User: The target is a Bacilli protein of the polyketide cyclase/dehydrase and lipid transport family, possibly a single domain of it. Its site spans helices, strands and loops, and the binder is a nanobody.

Target sequence: MKFSFELKTDATLEQVWGLYEDVNKWFSWESDLEDISLESEFKTGTHGTMKLVGRPQVTFVLESVTTNKEFTNKTIIPSIGEIYFSHEISKIDDKTLVKHSVEFVPLNRKAISEDLGLVSQVFSSVPKSVFSLLEVANG

Starting nanobody: QVQLVETGGGLVQPGGSLRLSCTASGFSISGYVMTWYRQAPGKQRELVAVIYPSGKIVNYTDSVRGRFTISRDNTKNMVYLQMNSLKPEDTAVYYCNVFFGSSWGQGTQVTVSS

A model of the two together, with the target as the first chain:
Amino acid sequence: MKFSFELKTDATLEQVWGLYEDVNKWFSWESDLEDISLESEFKTGTHGTMKLVGRPQVTFVLESVTTNKEFTNKTIIPSIGEIYFSHEISKIDDKTLVKHSVEFVPLNRKAISEDLGLVSQVFSSVPKSVFSLLEVANG
Amino acid sequence: QVQLVETGGGLVQPGGSLRLSCTASGFSISGYVMTWYRQAPGKQRELVAVIYPSGKIVNYTDSVRGRFTISRDNTKNMVYLQMNSLKPEDTAVYYCNVFFGSSWGQGTQVTVSS
Repeated sequence: MKFSFELKTDATLEQVWGLYEDVNKWFSWESDLEDISLESEFKTGTHGTMKLVGRPQVTFVLESVTTNKEFTNKTIIPSIGEIYFSHEISKIDDKTLVKHSVEFVPLNRKAISEDLGLVSQVFSSVPKSVFSLLEVANG
Repeated sequence: QVQLVETGGGLVQPGGSLRLSCTASGFSISGYVMTWYRQAPGKQRELVAVIYPSGKIVNYTDSVRGRFTISRDNTKNMVYLQMNSLKPEDTAVYYCNVFFGSSWGQGTQVTVSS
């Protein structure tokens, strides 16, 4: 089950990517970020930790990283399932399309309509973060 | 304003039982996935139990499975945690919240001591 939000920007792929690959810059665009760290470089397989205001600290893994194209981090919710946070950028005409997504994969079952509440609760801050990302990328 | 009030904590001997209650105000819980968390001294807040809007889908962290039961009453805007066969390692402050919520109540202290 996946929710997505996308916007076009005059910023270049490289300008947006520069805000992704340096996690110290996430404080400028990621809603309610209190803390972020990586155990290694910004690449596929690197583990990290993240703390949002009012929420427990979470660990994640960079499931995939493709420079100037996408990165996806995965968080495991014990006994519940996995959440994938996807960040995609692509060139469309003379603009950059930025698409952020949240995907929930329930443990040992198919997704059902009741999972909508969980996915929408996690997704609720994503559009604001995309607007903030693009504001920073253009400034 | 979202408010969550946890009650029913106390001091109990190992093997004892407690029933926690969570009263929500400022919103209806009926559309939300609701959770219980706990925080022991010097530890991070950890997920204990999850209940979906219908009350038919529940899940538990492994350490409490079979001992704790989460339930809800959407008409009373309440969530419950029945805790049986309590152990010293269950000693913590217990909190309820919406899943992925950022507003917390004061919690209720559960102390299990021999």

Where do they meet?

Expert: Every structure and binding outcome here comes from prediction, and none from measurement. Numbering is sequential along each chain, with no antibody scheme. The target offers hydrophobic residues, including Ile77, Ile80, Leu118 and Val122, alongside polar Arg55, Ser79, Glu114 and Gln121. All three binder CDR loops make contact, as does some framework.

User: The first round is P53I, in CDR2, where the proline rests against target Glu114. What happens?

Expert: Predicted affinity rises, and this becomes the running best. Ile53 only grazes target Gly117, but binder Val33 now meets that glycine and binder Ile57 reaches target Glu114, while a few other contacts disappear. Removing the proline may let the loop settle differently.

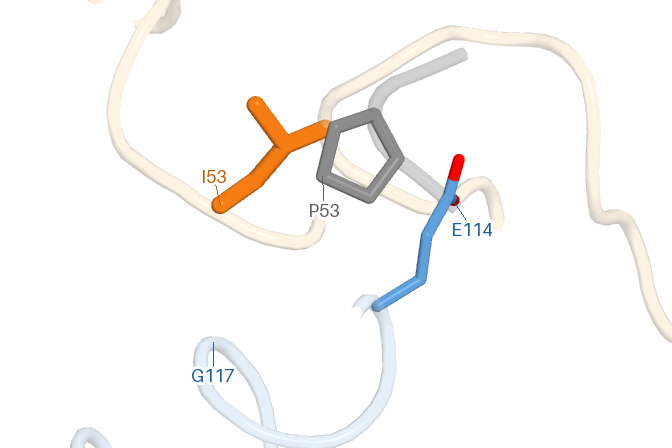
P53I beside target Glu114 and Gly117, with the old side chain gray, the new one orange and target residues blue. Here and below, any dashes link polar atoms that lie close in one sampled model; the text goes by what most predictions agree on, which may be fewer bonds.

User: What about F100G in CDR3? The phenylalanine lies against target Arg55 and Val122, with a backbone hydrogen bond to the arginine.

Expert: The substitution is predicted to be very damaging. Glycine keeps the hydrogen bond but loses the packing, which suggests that the side chain matters here.

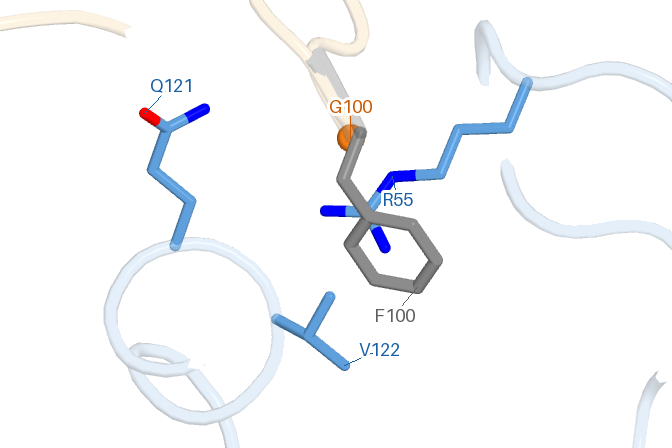
F100G with target Arg55, Gln121 and Val122.

User: In CDR1, Val33 touches target Gly117 and Leu118, and its backbone bonds to Gln121. How does V33L fare?

Expert: By the model, it is far less likely to bind. Leucine retains those contacts and adds packing against target Gln121, so the contacts offer no clear explanation. The larger side chain may fit awkwardly against the helix.

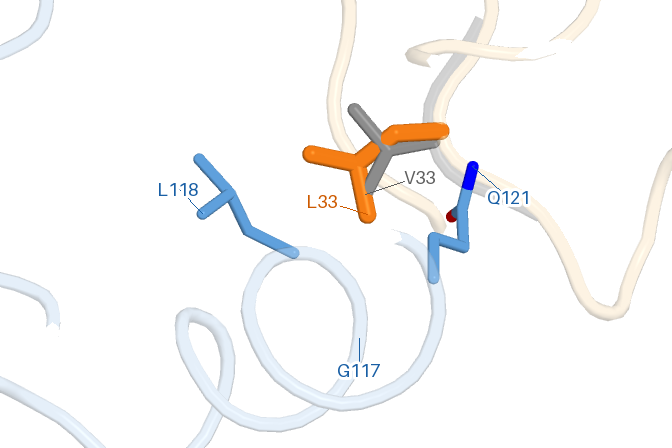
V33L with target Gly117, Leu118 and Gln121.

User: And F100W, changing the ring that meets target Arg55 and Val122?

Expert: That is predicted to be advantageous, and it joins P53I in the running best. Tryptophan preserves the old contacts and also reaches target Ile83 and Phe85. Its larger ring probably fills more of this hydrophobic patch.

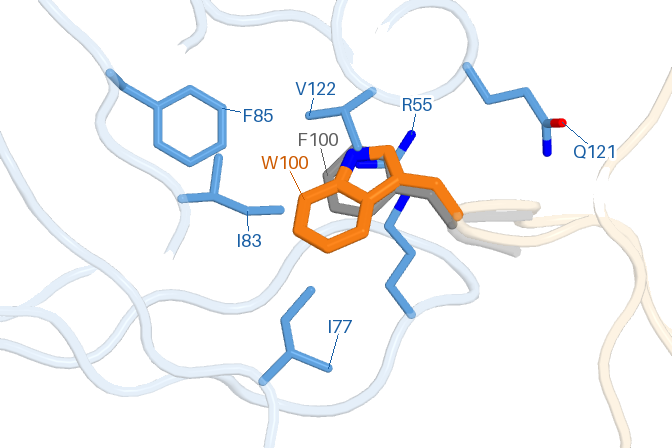
F100W with target Arg55, Ile83, Phe85 and Val122.

User: Its neighbor Phe99 sits against target Ile77, Leu118 and Val122, with a backbone bond to Gln121. What does F99L do?

Expert: Predicted affinity falls steeply. The variant cannot be placed reliably on the target, so its contacts are unknown. Leucine is hydrophobic too, but may lack the breadth of the ring.

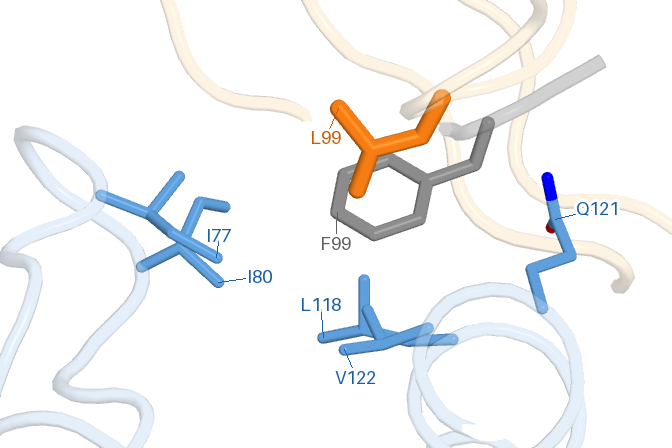
F99L with target Ile77, Leu118, Gln121 and Val122.

User: This round combines G31S in CDR1 with V50T and I57M in CDR2. Gly31 skims target Gln121, Val50 contacts target Ile80, and Ile57 lies against target Ile112 and Glu114. What is the result?

Expert: The design is more likely to bind, by the model, and all three enter the running best. Ser31 and Met57 keep their predecessors' partners, while Thr50 eases away from target Ile80. Binder Asn59 gains a hydrogen bond to target Ser79, and binder Tyr52 loses its hold on target Asp115. No single substitution can be credited.

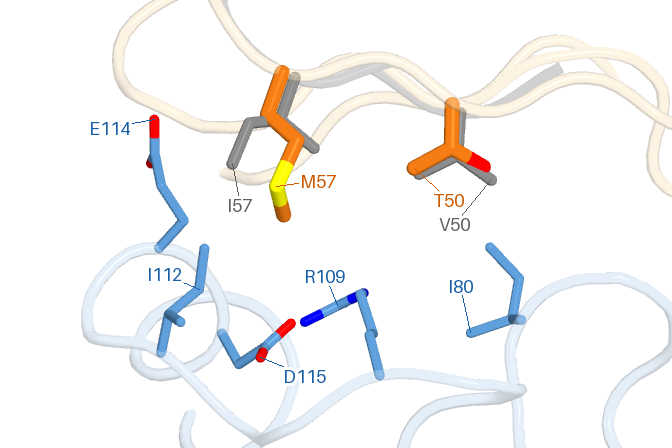
I57M and V50T with target Ile80, Ile112 and Glu114.

User: Suppose F99L is repeated on this background, where Phe99 still meets target Ile77, Leu118 and Val122?

Expert: It is again predicted to be severely damaging. No dependable binding arrangement emerges, so the newer substitutions apparently do not compensate for the ring.

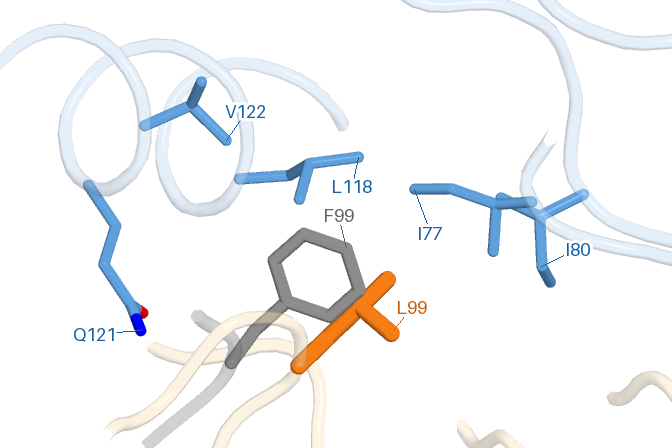
F99L on the updated design, with target Ile77, Leu118 and Val122.

User: Ser102 in CDR3 lightly brushes target Val53, Gly54 and Arg55. What comes of S102P?

Expert: It is predicted to be tolerated, with little change, and the running best keeps serine. Proline stays in faint contact with target Val53 and Gly54. The binder framework picks up target Pro56 while binder Trp100 loses target Ile83, shifts that may offset each other.

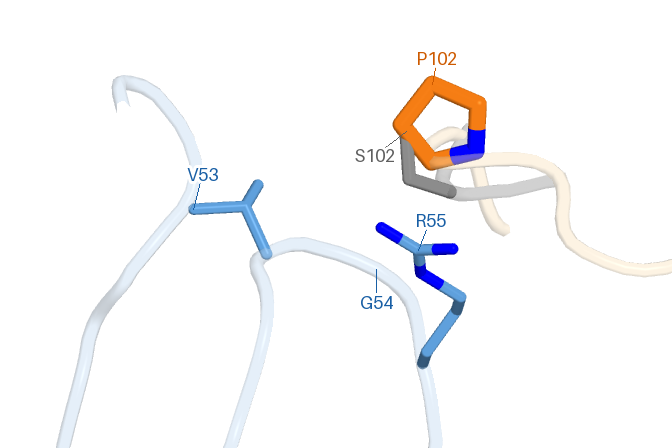
S102P with target Val53, Gly54 and Arg55.

User: How about F99I, offering isoleucine to target Ile77, Leu118 and Val122 in place of the ring?

Expert: The model makes binding much less likely and gives no trustworthy placement. As with leucine, a branched aliphatic side chain seems a poor substitute for a flat aromatic one.

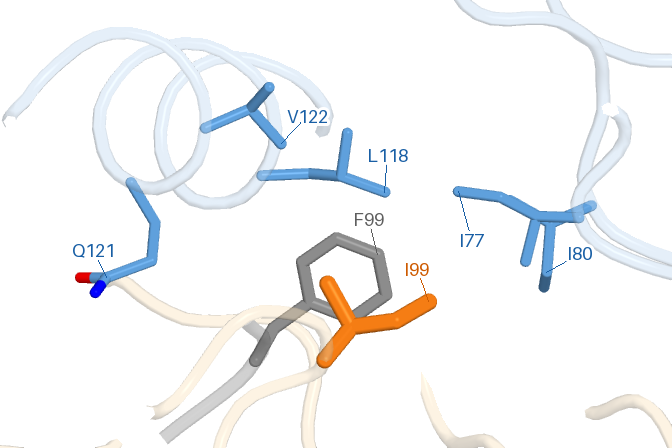
F99I with target Ile77, Leu118 and Val122.

User: Tyr52 in CDR2 now leans on target Glu114 and Leu118. What follows from Y52Q?

Expert: There is a large fall in predicted affinity. Glutamine only skims target Glu114, Asp115 and Leu118, and binder Asn59 loses its hydrogen bonds to target Ser79. The ring probably supplies packing that a flexible polar chain cannot.

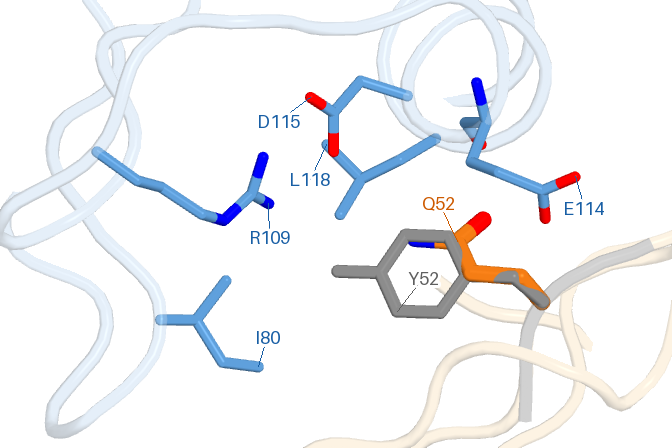
Y52Q with target Glu114, Asp115 and Leu118.

User: And S102N, at the serine bordering target Val53, Gly54 and Arg55?

Expert: Predicted affinity holds about level, leaving the running best unchanged. Asparagine settles against target Gly54, but this peripheral contact seems to add little.

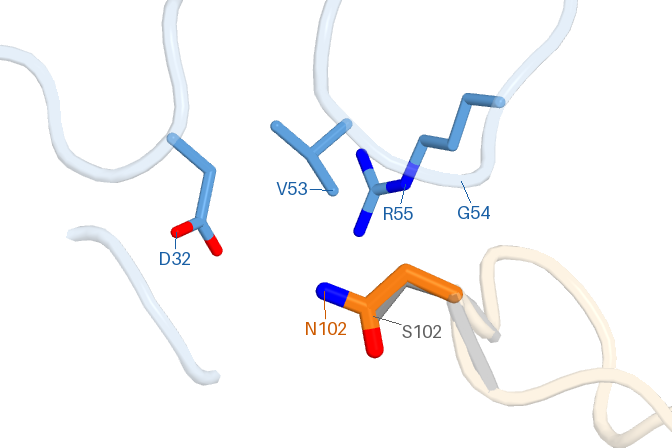
S102N with target Asp32, Val53, Gly54 and Arg55.

User: Binder Trp100 contacts target Arg55, Ile77, Ile83, Phe85 and Val122. What does W100E bring?

Expert: This design is far less likely to bind, by the model. Glutamate forms a salt bridge with target Arg55 and keeps the backbone bond, but gives up target Ile77, Ile83 and Phe85. The charge pair apparently cannot repay the lost hydrophobic burial.

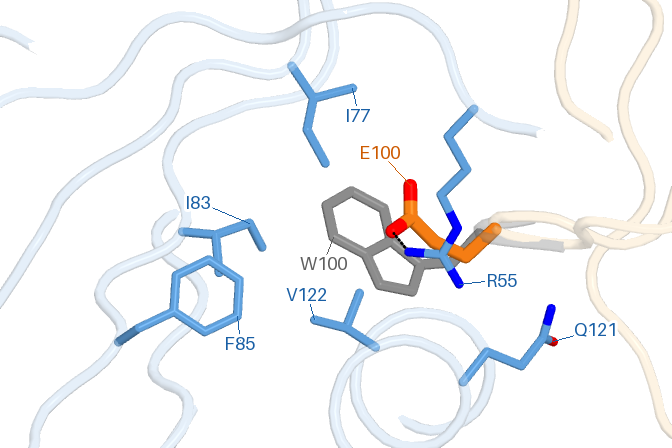
W100E with target Arg55, Ile77, Ile83 and Phe85.

User: In CDR2, Ser54 hydrogen-bonds to target Glu114. How does S54Y compare?

Expert: It is predicted to be highly damaging. Tyrosine lies against that glutamate without the hydrogen bond, suggesting that the short serine puts its hydroxyl where the larger residue cannot.

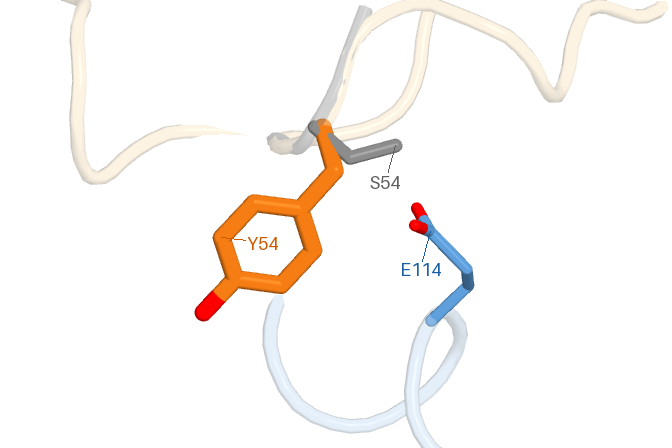
S54Y with target Glu114.

User: Take Y52F, W100Y and G101D together. Tyr52 meets target Glu114 and Leu118, Trp100 covers target Arg55 and the hydrophobic patch, and Gly101 in CDR3 grazes target Gly54 and Arg55. What happens?

Expert: Predicted affinity falls sharply. Phe52 and Asp101 keep the earlier contacts. Tyr100 hydrogen-bonds to target Arg55 but misses Ile77, Ile83 and Phe85, and binder Phe99 loses target Val122. Reduced hydrophobic packing is a plausible cause, though this round isolates none of the substitutions.

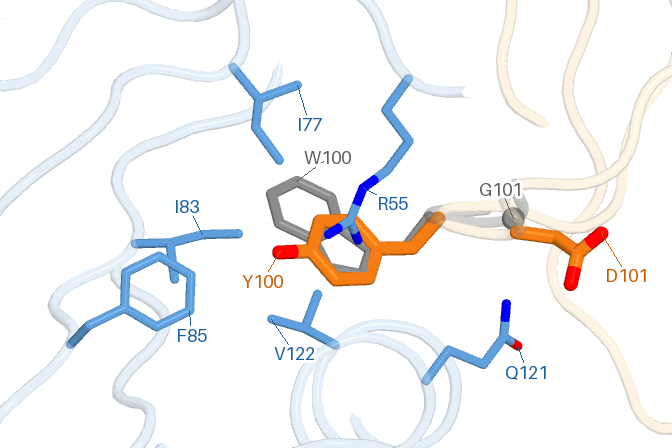
W100Y and G101D with target Arg55, Ile77, Ile83, Phe85 and Val122.

User: What of N59Y, F99V and G101L? Asn59 in CDR2 bonds to target Ser79 and touches Ile80, Phe99 rests on target Ile77, Leu118 and Val122, and Gly101 borders target Gly54 and Arg55.

Expert: The combination is predicted to be strongly damaging. Its placement is too uncertain to read contacts from. Losing Phe99 would fit the earlier rounds, but the other substitutions may contribute.

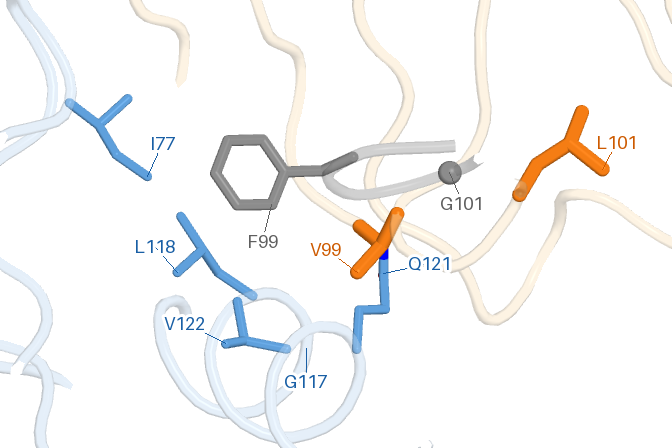
F99V and G101L, laid onto the earlier design's pose, with target Ile77, Leu118 and Val122.

User: And Y52R, replacing the ring beside target Glu114 and Leu118?

Expert: By the model, binding becomes far less likely. Arginine makes a salt bridge with target Asp115 and bonds to the backbone of Glu114, but loses Leu118 and approaches the target's positive Arg109. Repulsion and lost packing may outweigh the new bonds.

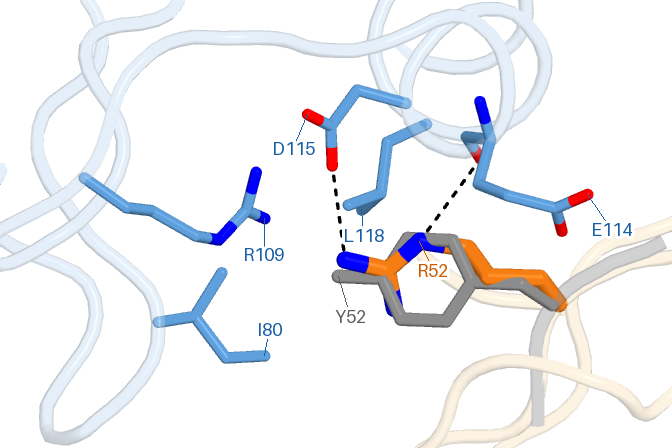
Y52R with target Arg109, Glu114, Asp115 and Leu118.

User: Which design comes out best overall?

Expert: The one carrying G31S, V50T, P53I, I57M and F100W. Its interface is confidently predicted, and by the model it is far more likely to bind than the starting nanobody.

Final sequence: QVQLVETGGGLVQPGGSLRLSCTASGFSISSYVMTWYRQAPGKQRELVATIYISGKMVNYTDSVRGRFTISRDNTKNMVYLQMNSLKPEDTAVYYCNVFWGSSWGQGTQVTVSS

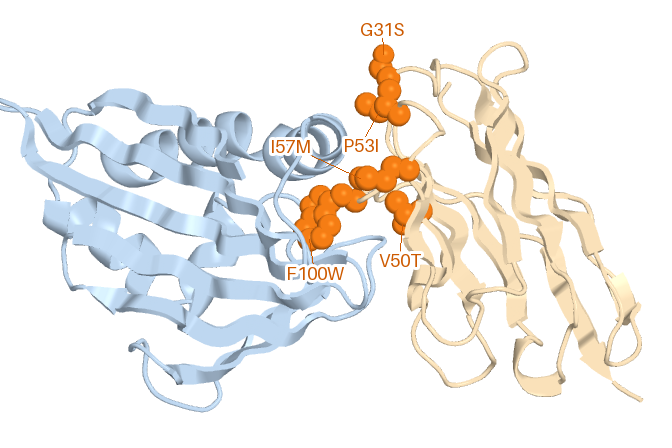
The whole final complex, with the target pale blue, the binder pale orange and side chains that differ from the start as orange spheres.

User: So what does this target want from a binder?

Expert: The predictions favor two aromatic anchors in CDR3: phenylalanine at 99 against target Ile77, Leu118 and Val122, and tryptophan at 100 reaching target Ile83 and Phe85. Their backbones bond to target Gln121 and Arg55, respectively.

Around these, they favor a compact valine at binder position 33, tyrosine at 52 against target Glu114 and Leu118, and serine at 54 bonding to that glutamate. Isoleucine is preferred to proline at 53. Binder Asn59 bonds to target Ser79, though it is never changed alone, and position 102 tolerates proline or asparagine.

They argue against aliphatic replacements at 99, smaller residues at 100, added bulk at 33 or 54, and trading aromatic packing for a salt bridge at 52 or 100.